A lone tryptophan, set in a loop beside a glutamate, marks the binding site on the large ribosomal subunit protein uL24 from Synechococcus sp. Several arginines on the target's strands and loops give the rest of the site a basic character.

Target sequence: MATASPTRTKMRIRKGDTVQVIAGKDKGKTGEVLRTLPWENRVVVQGVNLRTRHVKPAQEGESGRIVTEEASLHASNVMVYSTDKKVASRVEIVVDKDGNKKRKLKKTGELLD

The starting design is a minibinder of 89 residues: DRERILERVAEDIRRDLGIEKVYYDDEKFYMRVSEEQADEALRYMRERYGVRGPYEAIYDYDDDTGEPYYIFLYKSEELAREALRRLRQ

Predicted starting complex, target first:
Amino acid sequence: MATASPTRTKMRIRKGDTVQVIAGKDKGKTGEVLRTLPWENRVVVQGVNLRTRHVKPAQEGESGRIVTEEASLHASNVMVYSTDKKVASRVEIVVDKDGNKKRKLKKTGELLD
Amino acid sequence: DRERILERVAEDIRRDLGIEKVYYDDEKFYMRVSEEQADEALRYMRERYGVRGPYEAIYDYDDDTGEPYYIFLYKSEELAREALRRLRQ
Repeated sequence: MATASPTRTKMRIRKGDTVQVIAGKDKGKTGEVLRTLPWENRVVVQGVNLRTRHVKPAQEGESGRIVTEEASLHASNVMVYSTDKKVASRVEIVVDKDGNKKRKLKKTGELLD
Repeated sequence: DRERILERVAEDIRRDLGIEKVYYDDEKFYMRVSEEQADEALRYMRERYGVRGPYEAIYDYDDDTGEPYYIFLYKSEELAREALRRLRQ
């Protein structure tokens, strides 16, 4: 029996959100979400979980490159962060008068979309 | 119809490359490959389905082992279209 693609967790964190790390070695850091990995339930956050690797040279005779990039972290370790109110908040879905779904910070009432 | 083609592609990848984490929805086709298999996977996609490369490649580390891997993302519509063309030839 063929299966459809696995259902992925619907994430309330999106690319472009500012988030705060709430657990782990980078707890307290904030940054912009660079990308989400829904099938992993993970996010990549600017300036968070930085890892360094050596990349082989593209052409003969050139030195390789050192690349420092953000590795992902589990979405449960971050919360959307209000820079105006300086607080991390859970996100709820609200429906506007036109019937469009919007994301809203529970603690501040700010709309994210 | 698109879903059938994408499932066929996913099954081909899983069978031929031994890659387990191959997923898709209407927009994205996702595969997670070890660093060692990355070049082979990219070549496989080019040669078998005619797609030049993923629109996004993400380098990351496994939580349990610490080993590096890539996530390659392809656009589902483009991949399905190209795969269908190749399968009918």

All structures and outcomes here are computed predictions, and none has been checked by experiment. Residues belong to the binder unless identified as the target's, and each design is made from the best one so far, the incumbent.

At the start, Y23, D25, K28 and Y30 surround target W39, and I71 rests on target L37. Salt bridges join K21 and R32 to target E40, while D25, E56 and D63 pair with target R8, R35 and R42, respectively.

With D25E, the binder likely ranks below the incumbent. The loop aspartate pairs with target R8 and lies against target W39, whereas the glutamate variant cannot be placed reliably. Since the charge is conserved, side-chain length appears to matter.

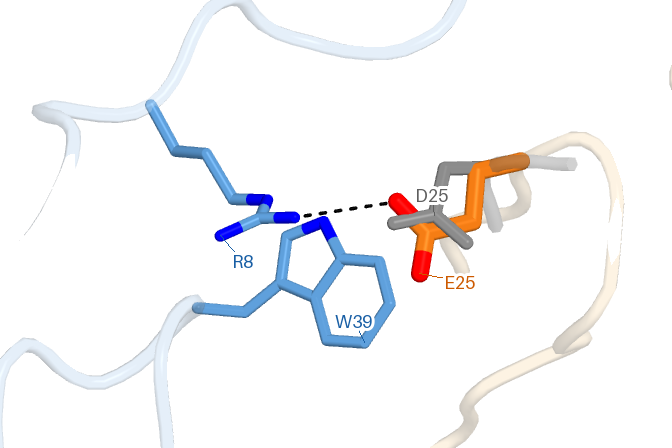
D25E near target R8 and W39, with the old side chain gray, the new one orange and target residues blue. Each close-up shows one of several predicted models, with close polar atoms joined by dashes; the description keeps to bonds found in a majority of the models.

For E3Q, D25I and E56N together, the predicted binding verdict is unfavorable. E3, in the first helix, only grazes target A4, but the other edits remove the acidic partners of target R8 and R35. No dependable complex emerges. Lost charge pairing is a plausible cause, though no single edit can be blamed.

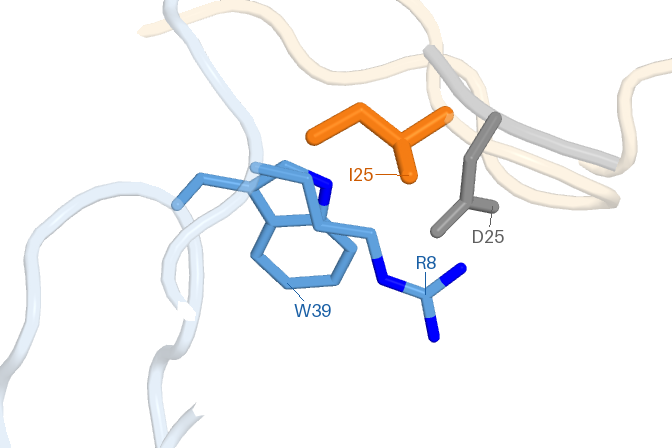
D25I beside target R8 and W39.

On this prediction, D1S and Y30F would make binding stronger. Position 1 has no lasting target contact in either form. On the second strand, F30 keeps the packing against target W39 and E40 without tyrosine's hydrogen bond to the latter, and E27 gains a salt bridge to target R8. The hydroxyl thus seems dispensable here, and both edits are carried forward.

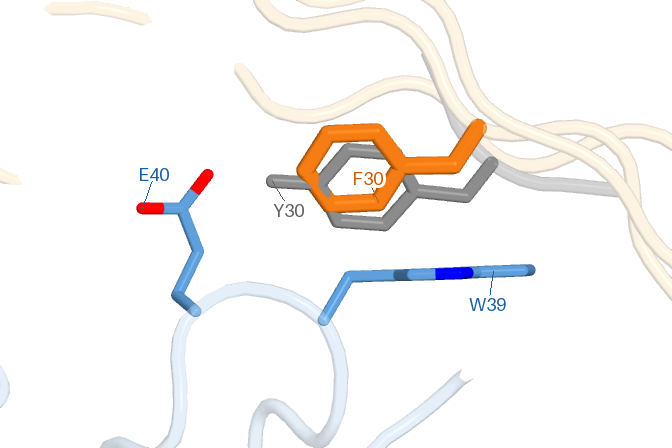
Y30F beside target W39 and E40.

With K21L, K28F and Y61R in place, the modelled binder falls far short of the incumbent. Previously, K21 pairs with target E40, K28 lies on target W39 and Y61 lies on target R51; the new arrangement is uncertain. Removing a salt bridge and setting one arginine against another could both contribute.

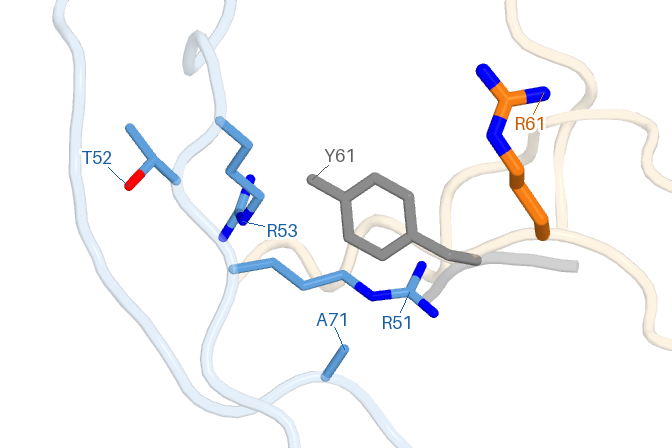
Y61R with target R51, T52, R53 and A71.

K28Q is expected to strengthen the complex. The second-strand lysine touches target W39 but holds its positive charge near target R8. Glutamine packs against both and hydrogen-bonds to the tryptophan. Relief of repulsion and the new bond apparently outweigh the loss of the K21 salt bridge and of Y24's contacts with target S5. This design becomes the incumbent.

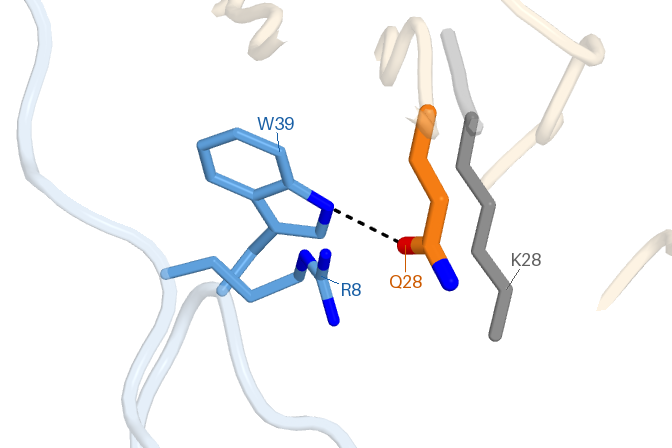
K28Q beside target R8 and W39.

With Q28R and G66A, the binder likely ranks far below the incumbent. R28 reaches the backbone of target T36 and lies on target P38 and W39, but the bridge from E27 to target R8 disappears. On the fourth strand, A66 loses glycine's faint contact with target R51. Restoring a positive charge at position 28 may be costly, although the alanine's share is unknown.

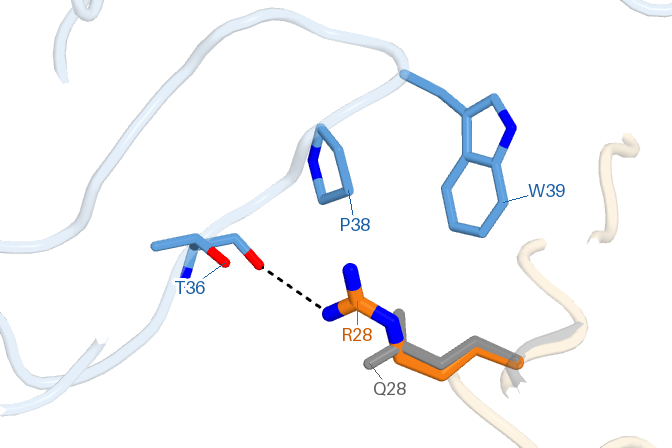
Q28R with target T36, P38 and W39, the old binder overlaid on the new pose.

For Y23Q, D25Y and D60S, the computed verdict is strongly unfavorable. The edits remove a ring lying on target S5, P6 and W39, an acid paired with target R8, and an aspartate hydrogen-bonded to target S72. The variant has no well-defined binding mode, and the three effects cannot be separated.

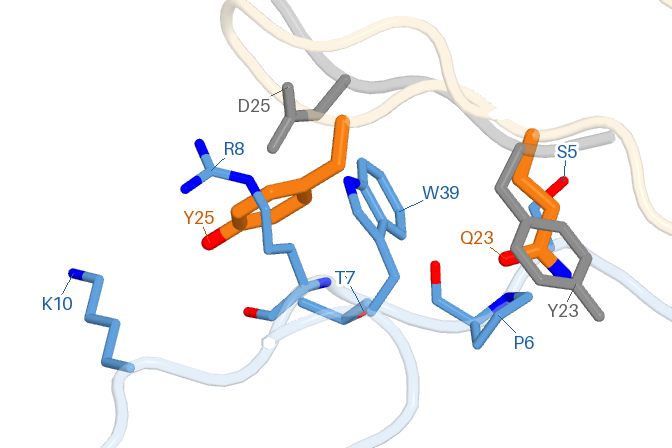
D25Y and Y23Q overlaid on the earlier pose, with target S5, P6, T7, R8, K10 and W39.

On this prediction, R32K would leave binding about the same. Either side chain forms a salt bridge from the second strand to target E40, suggesting that this contact does not depend on arginine's particular shape. The incumbent keeps R32.

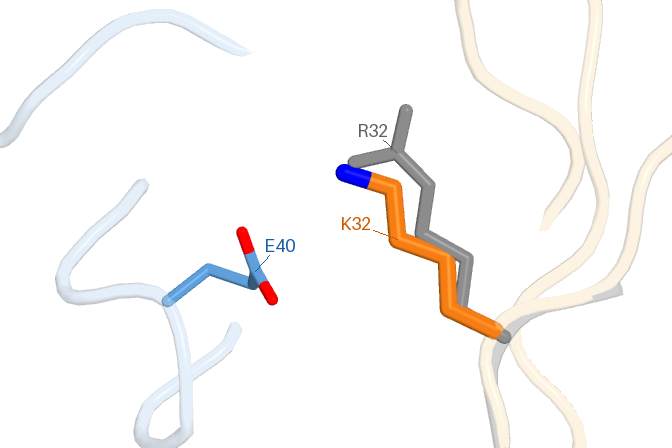
R32K beside target E40.

With K21L in place, the binder is predicted to underperform the incumbent. The loop lysine now only brushes target E40, and leucine makes no persistent contact. So small a change hardly explains the result, though longer-range attraction to the glutamate may count.

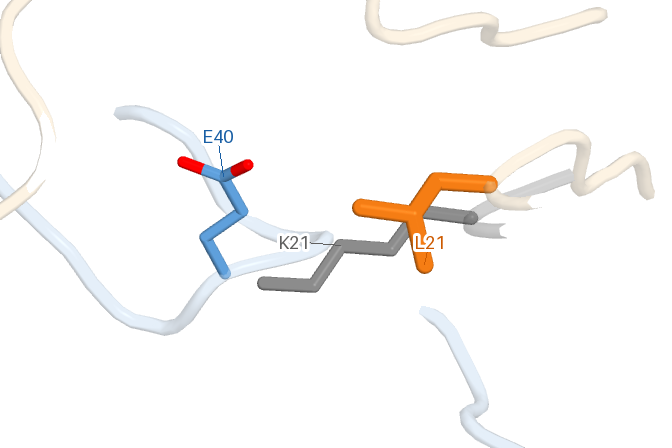
K21L near target E40.

D25R, Q28N and F30Y are expected to weaken the complex greatly. They reverse the charge facing target R8, shorten the amide that bonds to target W39 and return a hydroxyl near target E40. The new contacts are unresolved; repulsion between R25 and target R8 is a reasonable but unproven explanation.

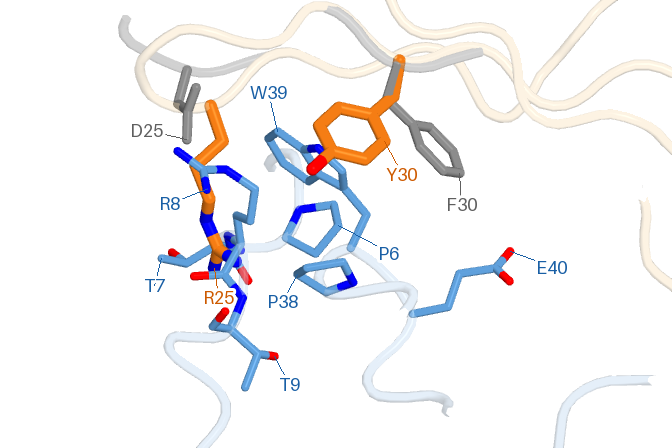
F30Y and D25R overlaid on the earlier pose, with target P6, T7, R8, T9, P38, W39 and E40.

With D63E, the binder likely ranks alongside the incumbent. Both acids pair with target R42, so this loop position seems to accommodate an extra methylene in a way that position 25 does not. D63 is retained.

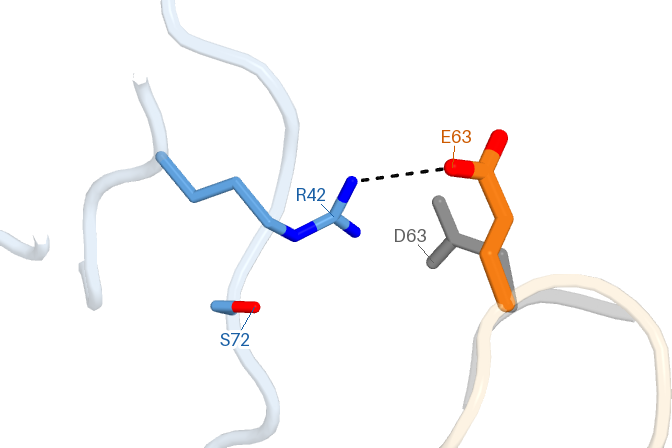
D63E with target R42 and S72.

For D60L, the predicted verdict is heavily unfavorable. The third-strand aspartate, although close to the like charge of target E40, forms hydrogen bonds with target S72, including its backbone. Leucine instead leans on target L37, and Q28 loses its packing against target W39. Hydrophobic contact appears a poor substitute for these directional bonds.

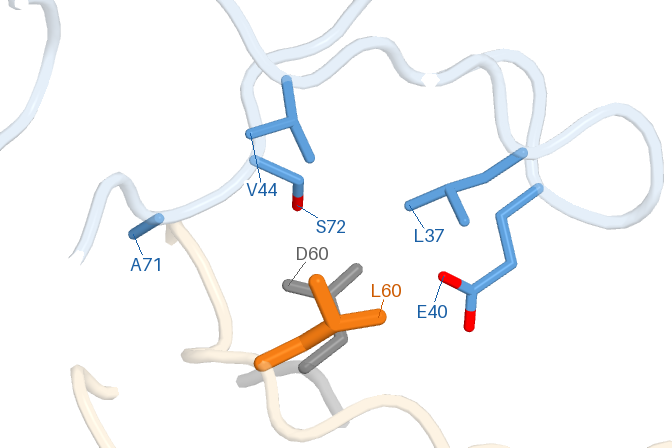
D60L among target L37, E40, V44, A71 and S72.

On this prediction, D25S would make binding much weaker. Serine still touches target W39 but cannot form the salt bridge to target R8. E27 also loses its bridge to that arginine and Q28 its packing, while K21 regains its pairing with target E40. D25 may therefore help organize the neighboring contacts.

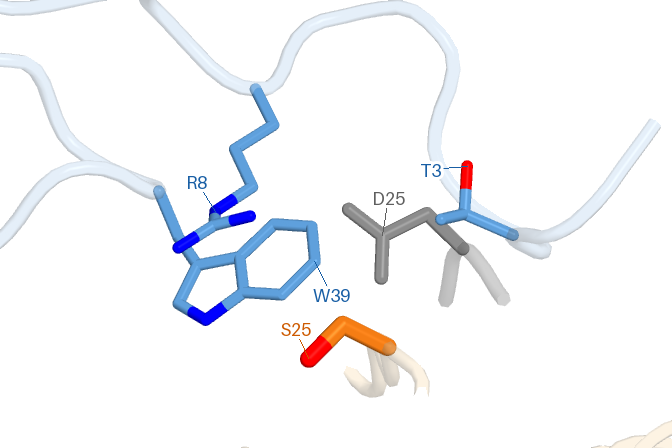
D25S with target T3, R8 and W39.

With L73K in place, the modelled binder trails the incumbent by a wide margin. The fourth-strand leucine makes only glancing contact with target W39, and the variant's position on the target is uncertain. The contacts explain little, but an added positive charge may suit this basic, partly nonpolar surface poorly.

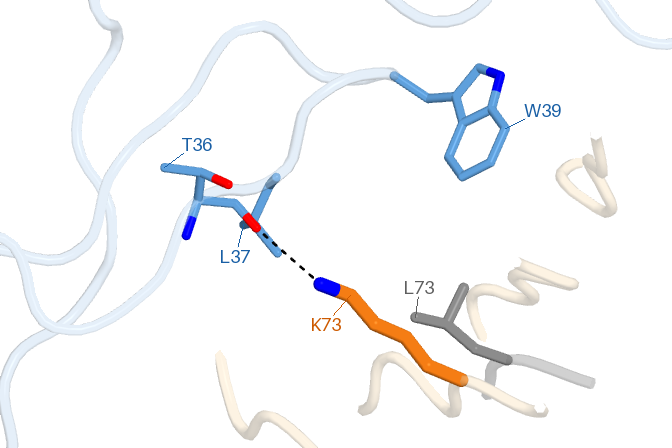
L73K near target T36, L37 and W39.

Q28D, F30V and R32Y, all on the second strand, are expected to strengthen the complex. D28 trades glutamine's contacts for a salt bridge to target R8, V30 stays against target W39, and Y32 replaces a salt bridge to target E40 with packing. That glutamate gains a bridge from K21 and a hydrogen bond from Y23. An acid at position 28 complements the site's charge, but the credit belongs to the set, which enters the incumbent whole.

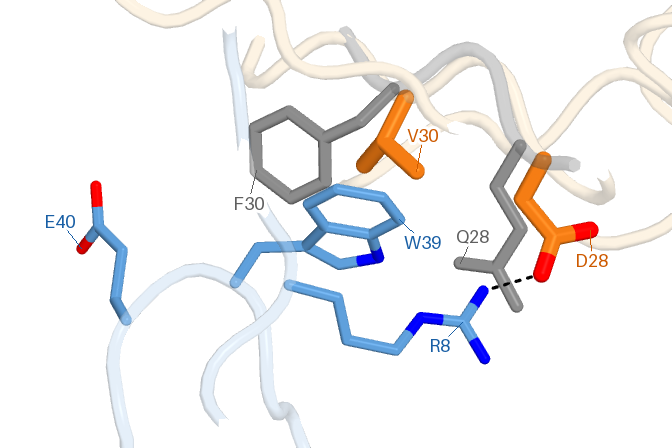
Q28D and F30V with target R8, W39 and E40.

With K21E and V22I, the binder likely ranks far below the incumbent. K21 packs and pairs with target E40, while V22, on the first strand, has no regular target contact. The variant does not dock convincingly. Turning attraction into repulsion is the simplest reading, though an effect of isoleucine on the fold is not excluded.

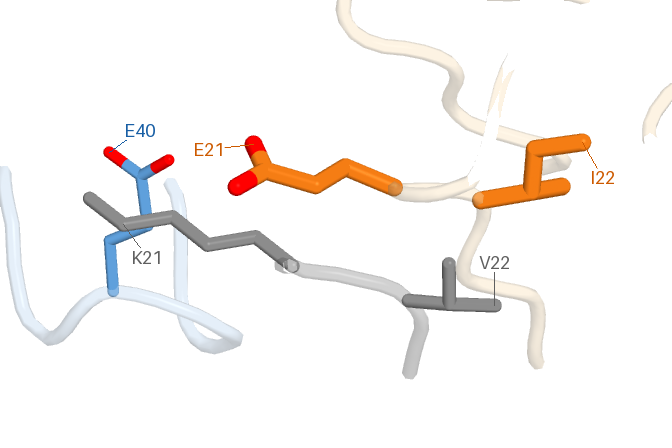
K21E and V22I near target E40.

For I71M, the computed verdict is sharply unfavorable. Isoleucine on the fourth strand sits against target L37, and no trustworthy placement is found with methionine. Both are hydrophobic, so the branched shape and strand preference of isoleucine may be what matters.

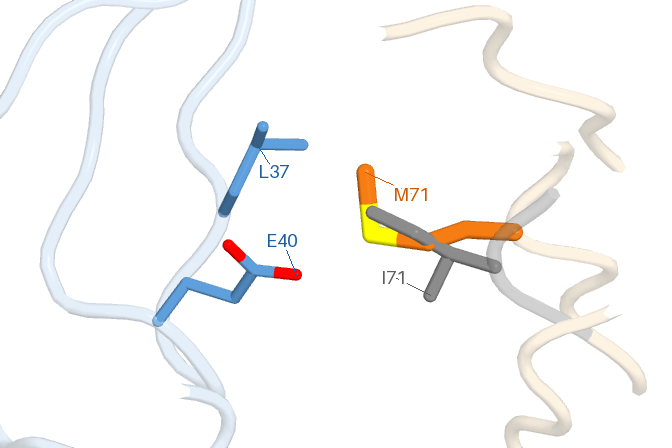
I71M beside target L37 and E40.

On this prediction, V30Y would make binding stronger. Valine touches target W39, whereas the larger ring also covers target P38, and the binder shifts. Target R35 gains a salt bridge from D28, a hydrogen bond from Y55 and packing from L73, while target E40 loses its contacts with Y23 and its packing with K21. Tyrosine's value here probably depends on its neighbors, which have changed since the start. The edit is kept.

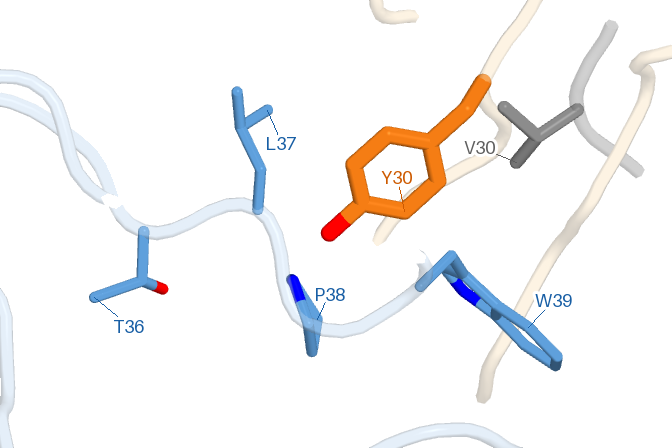
V30Y with target T36, L37, P38 and W39.

With E56Y and Y59S in place, the binder is predicted to perform far worse than the incumbent. These third-strand edits remove an acid paired with target R35 and a ring lying against target R53. The resulting complex is poorly defined, and either loss could be responsible.

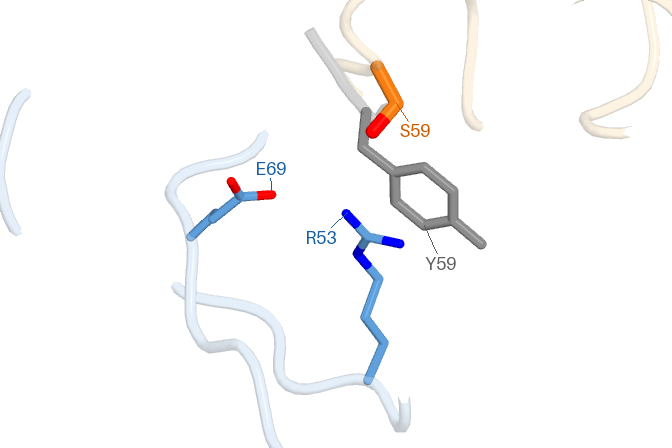
Y59S overlaid on the earlier pose, with target R53 and E69.

The best design overall is the one produced by V30Y, predicted to bind far better than the start and with a confidently modelled interface. Because position 30 returns to tyrosine, its net edits are D1S, K28D and R32Y.

Final sequence: SRERILERVAEDIRRDLGIEKVYYDDEDFYMYVSEEQADEALRYMRERYGVRGPYEAIYDYDDDTGEPYYIFLYKSEELAREALRRLRQ

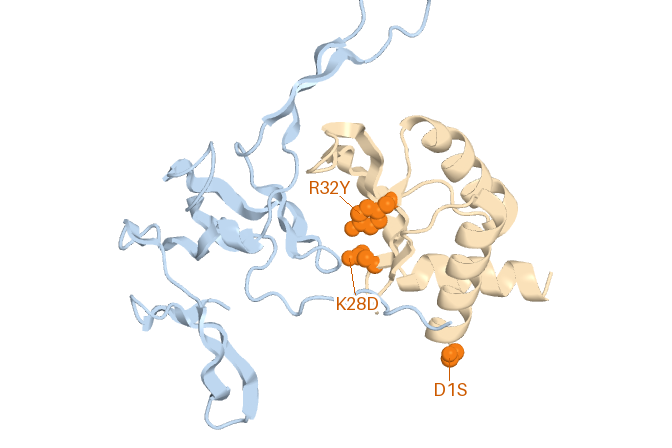
The final complex, with the target pale blue, the binder pale orange and side chains that differ from the start as orange spheres.

The predictions favor a binder that meets the target's arginines with acids: D25 at target R8, D28 and E56 at target R35, and either aspartate or glutamate at position 63 for target R42. They also favor lysine at position 21 opposite target E40, and aspartate at position 60 for hydrogen bonds to target S72. Aromatic rings supply much of the packing, with Y23 and Y30 around target W39, Y32 on target E40, and Y59 and Y61 against target R53 and R51. The branched hydrophobic residues I71 and L73 complete the surface at target L37 and R35.

The predictions disfavor lengthening or neutralizing D25, replacing K21 or D60 with leucine, exchanging I71 for methionine, and placing positive charge at position 28 or 73. Position 30 is best judged together with its neighbors, since phenylalanine, valine and tyrosine each appear in a design predicted to improve binding.